The target was a globin from Cellvibrionales.

Target sequence: MSRPQTPYEILGEDGIRRLCETFYGIMDRAPEARELRAMHGRDLSDITDRLTDYLVGWMGGPPRYAEKHGGVCLTEPHAPYHIGPKVTAQWLWCMERALEEIDASEDVREMLRVPFQRIAQAVQNRDTDDSPRDNPNIIAAG

Its binding site combined a hydrophobic patch around Trp58, Met59, Met111 and Pro115 with an N-terminal segment at Pro4, a loop from Val72 to Thr75, and charged residues including Asp107 and Arg118. The binder, a 70-residue minibinder, met this surface with two helices.

Starting binder: NEFLRRLLQEVERIFRENQFIYFFVFYLFRRSEPGSREGRRLRRMLRILRRIHGILVRMMRMIRRMIRAQ

Here is the predicted structure of the unmutated complex.
């Protein structure tokens, strides 16, 4: 074995697309992801394509996102949104469920576990969720 | 502020590059003999890389806070 495999080489483009479709399918339906889902529009098809393109390059494949959008910027597209710890945790929860649902191997799941934690942390742009005043249905929870 | 945005882009680039190193080291670790000296060395490298990723995340968050304060 002369070259290590990347997650892209293990999952393939079709596997990464299936992961992203499954991820957004879980987000769309799971009450555990209610707050995260509320941050997205009704139609998830465009953002599914965008995440797929991003993750293909992120996992070691061709730079699909950069080819379509002129660059790769992780944090700036999220600047208009309040991304605190709760929705960050929901994102990770959905991704972990998606990896399980597509039957990703233990090797690839472990390879991705910390990197996914780090990318979610990098996207998080607030240290707290909203105040109780800004979220009247929930007493403040960290 | 153009300086802070360029700095953020550079930190994001380093973050992606260190992630590639992480994938490489992780693959080698999974292929090493259980309990071997090489496996222990690779495990230590993974811990260092995880720490570096954490530092880079904190740097990105700090830079974004500075941009918002503009």
């Amino acid at each position: 074995m002369s070259r290590p495999q990347t997650p892209y080489e293990i999952l393939g483009e079709d596997g990464i697309r299936r992961l992203c479709e499954t991820f957004y399918g879980i987000m769309d339906r799971a009450p555990e992801a209610r707050e995260l889902r509320a941050m997205h529009g009704r139609d998830l098809s465009d953002i599914t394509d965008r995440l797929t393109d991003y993750l293909v390059g992120w996992m070691g494949g061709p730079p699909r996102y950069a080819e379509k959008h002129g660059g790769v910027c992780l944090t700036e597209p999220h600047a208009p949104y309040h991304i605190g710890p709760k929705v960050t945790a929901q994102w990770l929860w959905c991704m972990e469920r998606a990896l399980e649902e597509i039957d990703a191997s233990e090797d690839v799941r472990e390879m991705l576990r910390v990197p996914f934690q780090r990318i979610a942390q990098a996207v998080q742009n607030r240290d707290t969720d909203d105040s109780p005043r800004d979220n009247p249905n929930i007493i403040a929870a960290g | 502020n153009e300086f802070l945005r360029r700095l953020l882009q550079e930190v994001e680039r380093i973050f992606r590059e260190n992630q590639f190193i992480y994938f490489f080291v992780f693959y080698l670790f999974r292929r090493s003999e259980p309990g071997s000296r090489e496996g222990r060395r690779l495990r230590r490298m993974l811990r260092i890389l995880r720490r570096i990723h954490g530092i880079l995340v904190r740097m990105m968050r700090m830079i974004r806070r500075m941009i918002r304060a503009q």

All structures and binding outcomes here are computed predictions, not measurements.

## Candidate 1: L8F and R64V

Combining L8F in helix 1 with R64V in helix 2 greatly underperformed the starting design in silico. Binder Leu8 had only grazed target Thr75, while Arg64 had hydrogen-bonded to the target backbone at Ala122 and Gln124. Valine's side chain cannot make those bonds, but no reliable pose emerged and neither substitution was isolated.

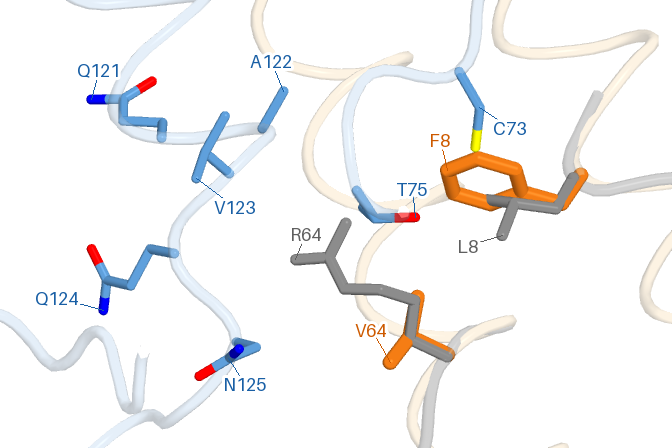
R64V and L8F near target Thr75, Ala122 and Gln124, with old side chains gray, new ones orange and target residues blue. Here and below, any dashes link polar atoms that lie close in one sampled model; the text follows the consensus of the predictions, so the two can differ.

## Candidate 2: R16M and R30V

R16M and R30V, both in helix 1, underperformed the start by a wide margin in silico. Binder Arg16 had rested against target Val72, and Arg30 had formed a salt bridge with target Asp107. Removing that charge pair may have contributed, although the complex was too uncertain to tell.

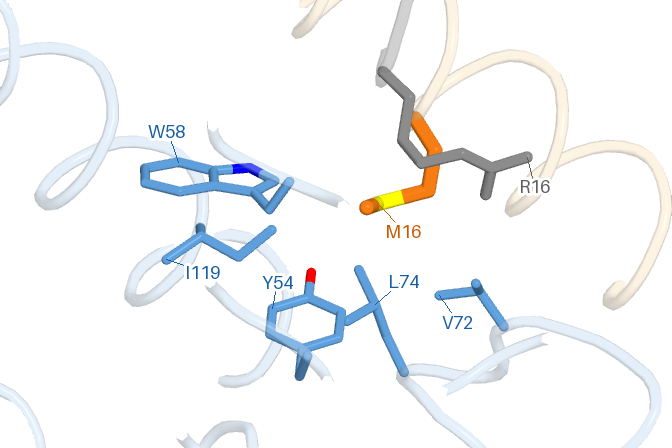
R16M beside target Trp58, Val72 and Leu74.

## Candidate 3: Y22R

Y22R alone, in helix 1, heavily underperformed the start in silico. Binder Tyr22 had lain against target Pro115, and the variant could not be placed reliably. An aromatic face suits a proline ring, and flexible, charged arginine was probably a poor replacement.

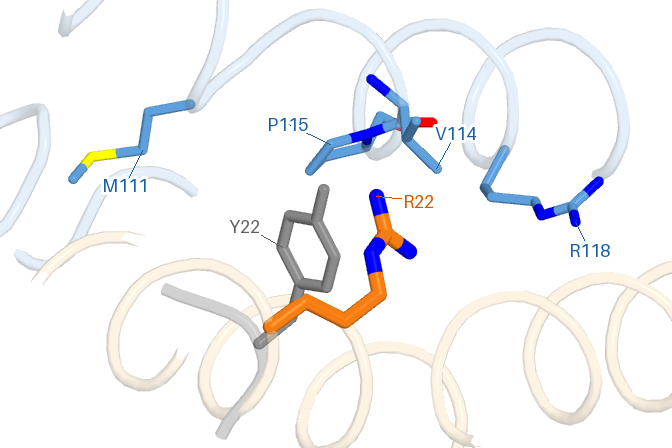
Y22R laid onto the earlier design's pose, near target Val114 and Pro115.

## Candidate 4: F20L

F20L in helix 1 outperformed the start in silico and became the current lead. Binder Phe20 had brushed target Gly60, whereas leucine lightly touched Trp58 and Met59 as well. Elsewhere, binder Leu28 gained contact with target Pro4, and binder Arg68 stopped packing against target Arg126. The smaller side chain may have let helix 1 settle more comfortably.

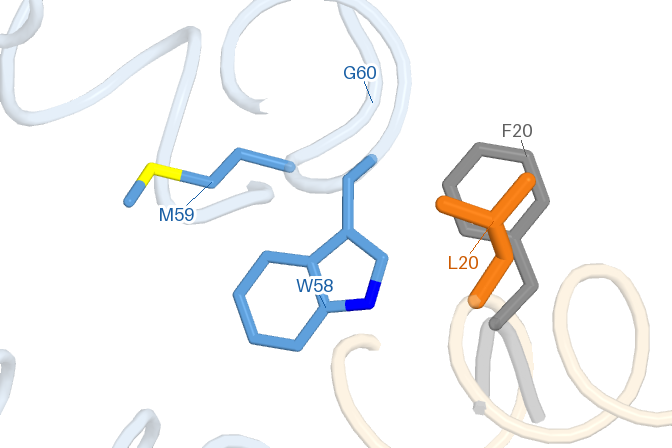
F20L beside target Trp58, Met59 and Gly60.

## Candidate 5: L20R and F23I

With L20R and F23I in helix 1, the design greatly underperformed the current lead in silico. Binder Phe23 had nestled among target Pro7, Trp58, Met59, Met111, Leu112 and Pro115, with Leu20 at the patch's edge. No dependable pose remained. Losing the ring, placing a charge beside nonpolar residues, or both could have been responsible.

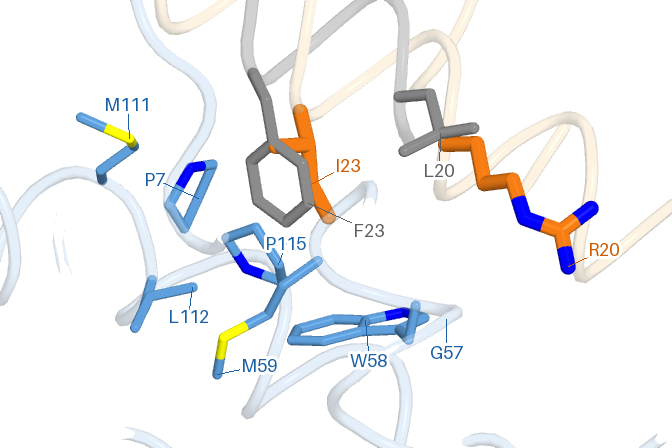
F23I and L20R among target Pro7, Trp58, Met59 and Met111.

## Candidate 6: R16K and R68K

R16K in helix 1 and R68K in helix 2 together underperformed the current lead in silico. Binder Lys16 lost arginine's packing against target Val72 and only skimmed Gly57, while Lys68 kept a positive charge near target Arg126. Binder Phe23 also lost contact with target Trp58. Since charge was conserved, reduced packing was a plausible cause.

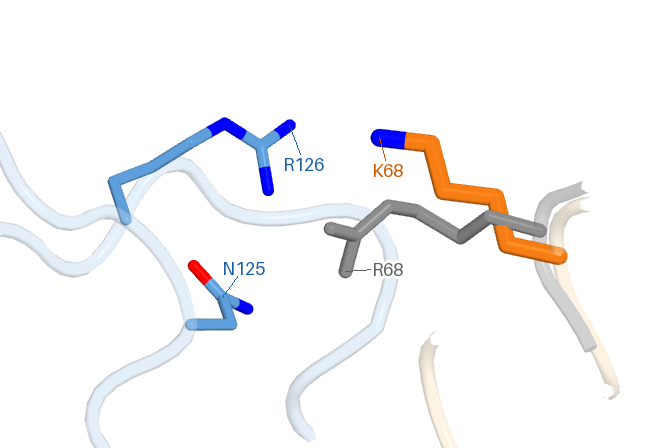
R68K near target Asn125 and Arg126.

## Candidate 7: E12R and Q19R

The helix 1 pair E12R and Q19R underperformed the current lead in silico. Binder Glu12 had hydrogen-bonded to target Thr75 and the backbone of Leu74 and Thr75. In a different pose, Arg12 formed a salt bridge with target Glu67 instead. Binder Arg19 bonded to the backbone of target Trp58 but lost glutamine's contact with Pro115. The new interactions apparently did not repay those lost.

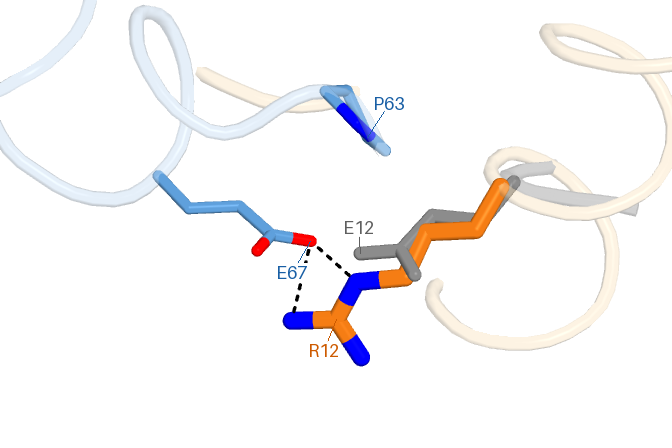
E12R near target Pro63 and Glu67, with the old binder laid onto the new pose.

## Candidate 8: E12K

On its own, E12K underperformed the current lead severely in silico. Binder Lys12 made only glancing contact with target Gly71 to Cys73, and the loop hydrogen bonds vanished, probably because lysine's side chain cannot accept them. Binder Arg5 also lost its salt bridge to target Glu76, and binder Phe15 its packing against target Arg118 and Ile119.

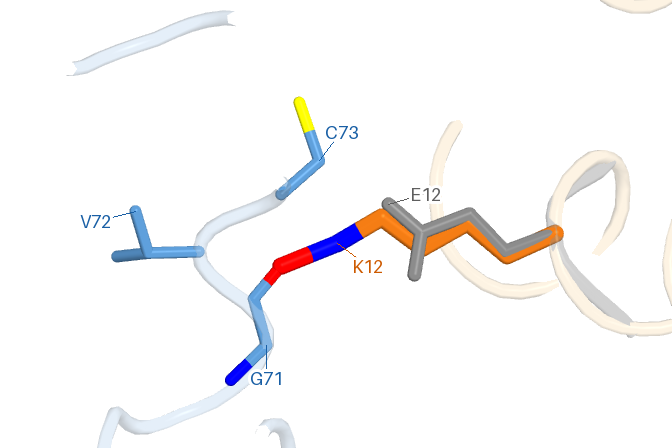
E12K near target Gly71, Val72 and Cys73, with the old binder laid onto the new pose.

## Candidate 9: F24M and H53S

F24M in helix 1 and H53S in helix 2 greatly outperformed the current lead in silico, and both were carried forward. Binder Met24 kept phenylalanine's contact with target Pro4 but not Thr6. Binder Ser53 stayed against target Arg118, as histidine had, and added a hydrogen bond to it. A small hydroxyl may have suited that arginine, and flexible methionine the N-terminal segment, but their contributions were not separated.

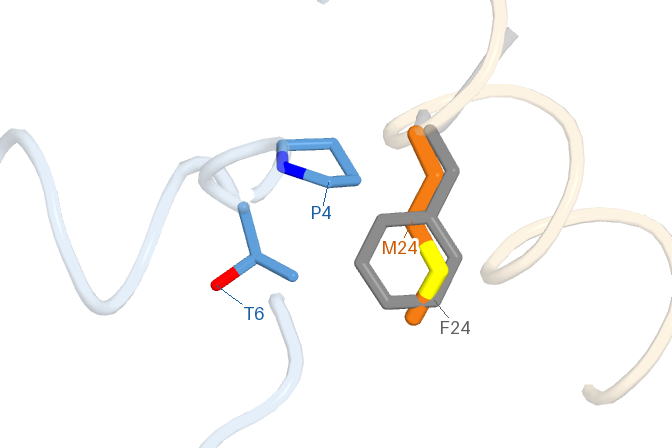
F24M beside target Pro4 and Thr6.

## Candidate 10: Q19T and R64M

Adding Q19T in helix 1 and R64M in helix 2 gave a design that outperformed the current lead in silico and replaced it. Binder Thr19 retained contact with target Trp58 but not Pro115. Binder Met64 gave up arginine's bonds to the backbone of target Ala122 and Val123, and lay against Glu76 as well as Thr75. Binder Arg5 and Met60 gained packing against target Glu76 and Thr75, respectively. A closer fit there may have outweighed the lost bonds, though either substitution could have driven the gain.

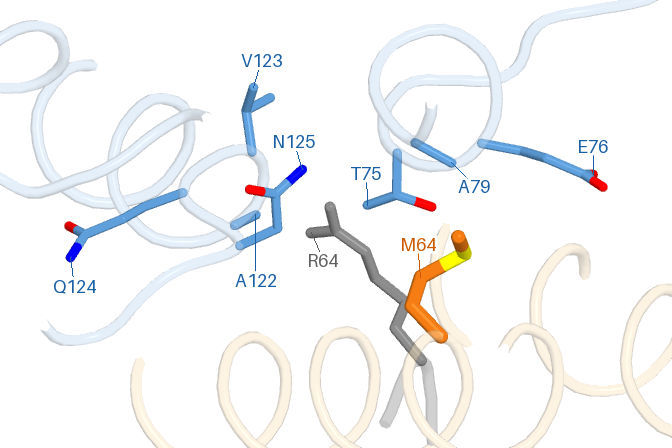
R64M near target Thr75, Glu76, Ala122 and Val123.

## Candidate 11: F23M and F26W

F23M and F26W in helix 1 roughly matched the current lead in silico and were not kept. Binder Met23 covered much of the hydrophobic patch but lost target Met59 and Leu112. Binder Trp26 preserved contact with target Glu110 and Met111 and added hydrogen bonding to Asp107. With extra packing from binder Thr19 and Leu20, gains and losses may have cancelled.

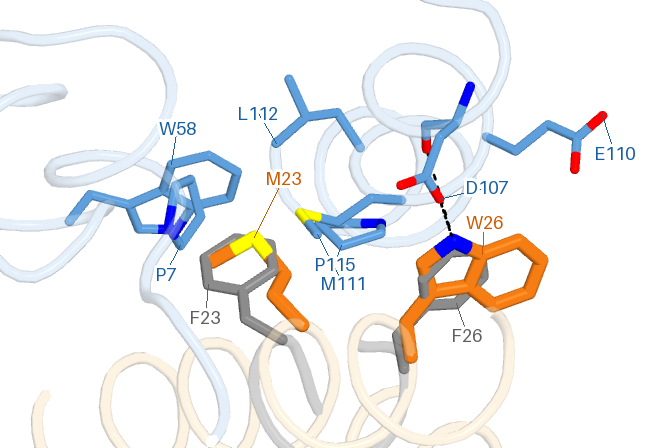
F23M and F26W among target Trp58, Asp107, Glu110 and Met111.

## Candidate 12: R31E

R31E in helix 1 performed on a par with the current lead in silico and was set aside. Binder Arg31 had formed a salt bridge with target Asp107, whereas Glu31 merely grazed target Ser2. That bridge appeared dispensable, perhaps because binder Arg30 also paired with Asp107.

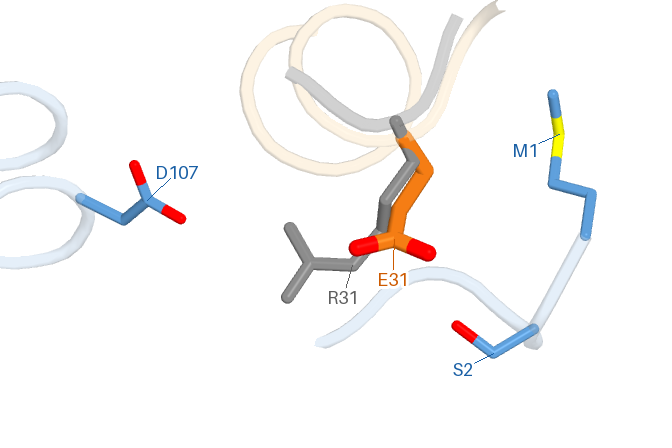
R31E near target Met1, Ser2 and Asp107.

## Candidate 13: L20V

L20V made little difference in silico, so the current lead stood. Like leucine, binder Val20 lightly touched target Trp58 and Gly60, while trading Met59 for Thr6. This peripheral position seemed to accept either aliphatic side chain.

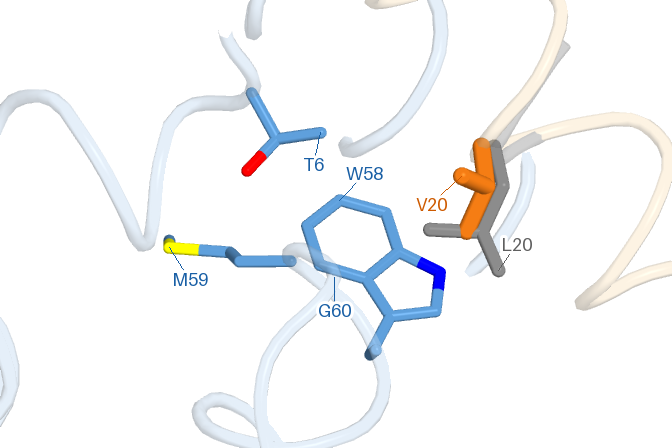
L20V beside target Thr6, Trp58, Met59 and Gly60.

## Candidate 14: E12Q and G54D

E12Q in helix 1 with G54D in helix 2 came out about level with the current lead in silico and was not adopted. Binder Gln12 kept hydrogen bonds to target Thr75 and the Leu74 backbone, suggesting that accepting such bonds mattered more than negative charge. Binder Asp54, like glycine, scarcely reached target Arg118.

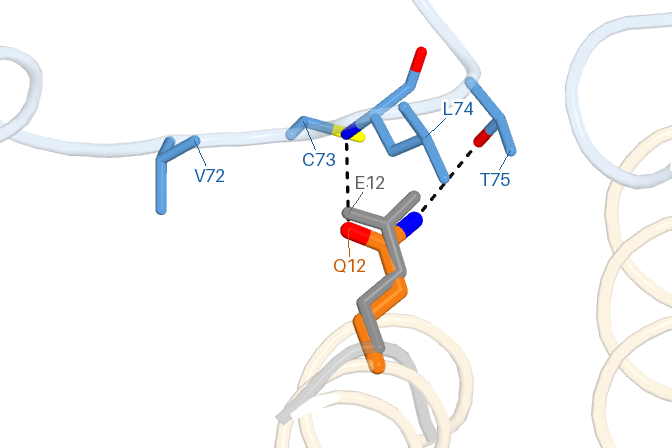
E12Q beside target Cys73, Leu74 and Thr75.

## Candidate 15: Y22F

Y22F essentially tied with the current lead in silico, and tyrosine stayed. Binder Phe22 rested against target Pro115 just as Tyr22 had. Taken with Y22R, this suggested that the ring mattered and the hydroxyl was optional.

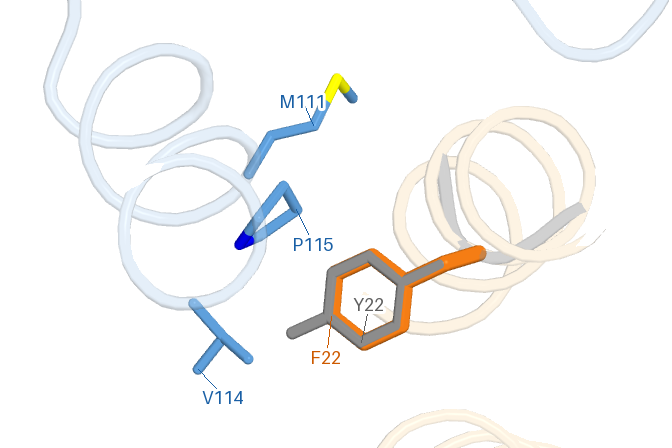
Y22F near target Met111, Val114 and Pro115.

## Candidate 16: R31N

R31N performed much like the current lead in silico and was not retained. Binder Asn31 lost the salt bridge to target Asp107 and found no consistent partner, again implying that this position contributed little.

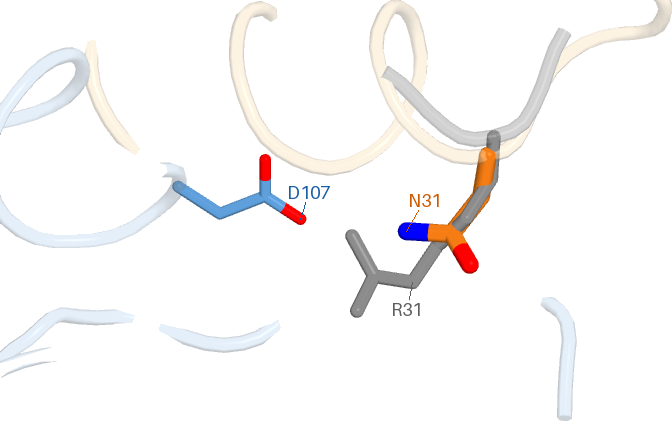
R31N shown with target Asp107.

## The best design and the target's preferences

Candidate 10 was the best overall, carrying Q19T, F20L, F24M, H53S and R64M. It greatly outperformed the start in silico, with a confidently predicted interface.

Final binder: NEFLRRLLQEVERIFRENTLIYFMVFYLFRRSEPGSREGRRLRRMLRILRRISGILVRMMRMIMRMIRAQ

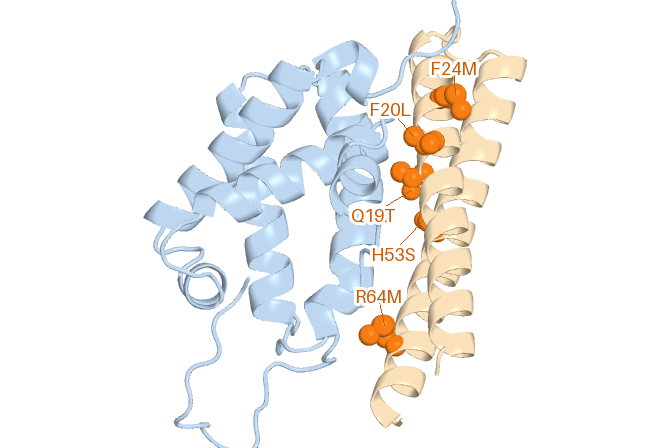
The final complex, with the target pale blue, the binder pale orange and side chains that differ from the start as orange spheres.

On binder helix 1, the predictions favored a hydrogen-bond acceptor, glutamate or glutamine, at position 12 for target Leu74 and Thr75. They also favored an aromatic ring at 22 against target Pro115, and large hydrophobic residues at 23 and 26 around target Met111. A modest aliphatic residue suited position 20, whereas 31 tolerated positive, negative and neutral side chains. Binder Phe15 against target Arg118 and Ile119, and the salt bridges from Arg5 and Arg30 to target Glu76 and Asp107, featured in the best model but were never tested alone.

On helix 2, the predictions favored serine at 53 beside target Arg118 and methionine at 64 against target Thr75 and Glu76, introduced alongside binder Met24 and Thr19, respectively. They argued against a positive charge at binder position 12 or arginine at 22. Less certainly, because these came in pairs, they also argued against replacing Arg16, putting a charge at 20, or using a beta-branched residue at 23, 30 or 64.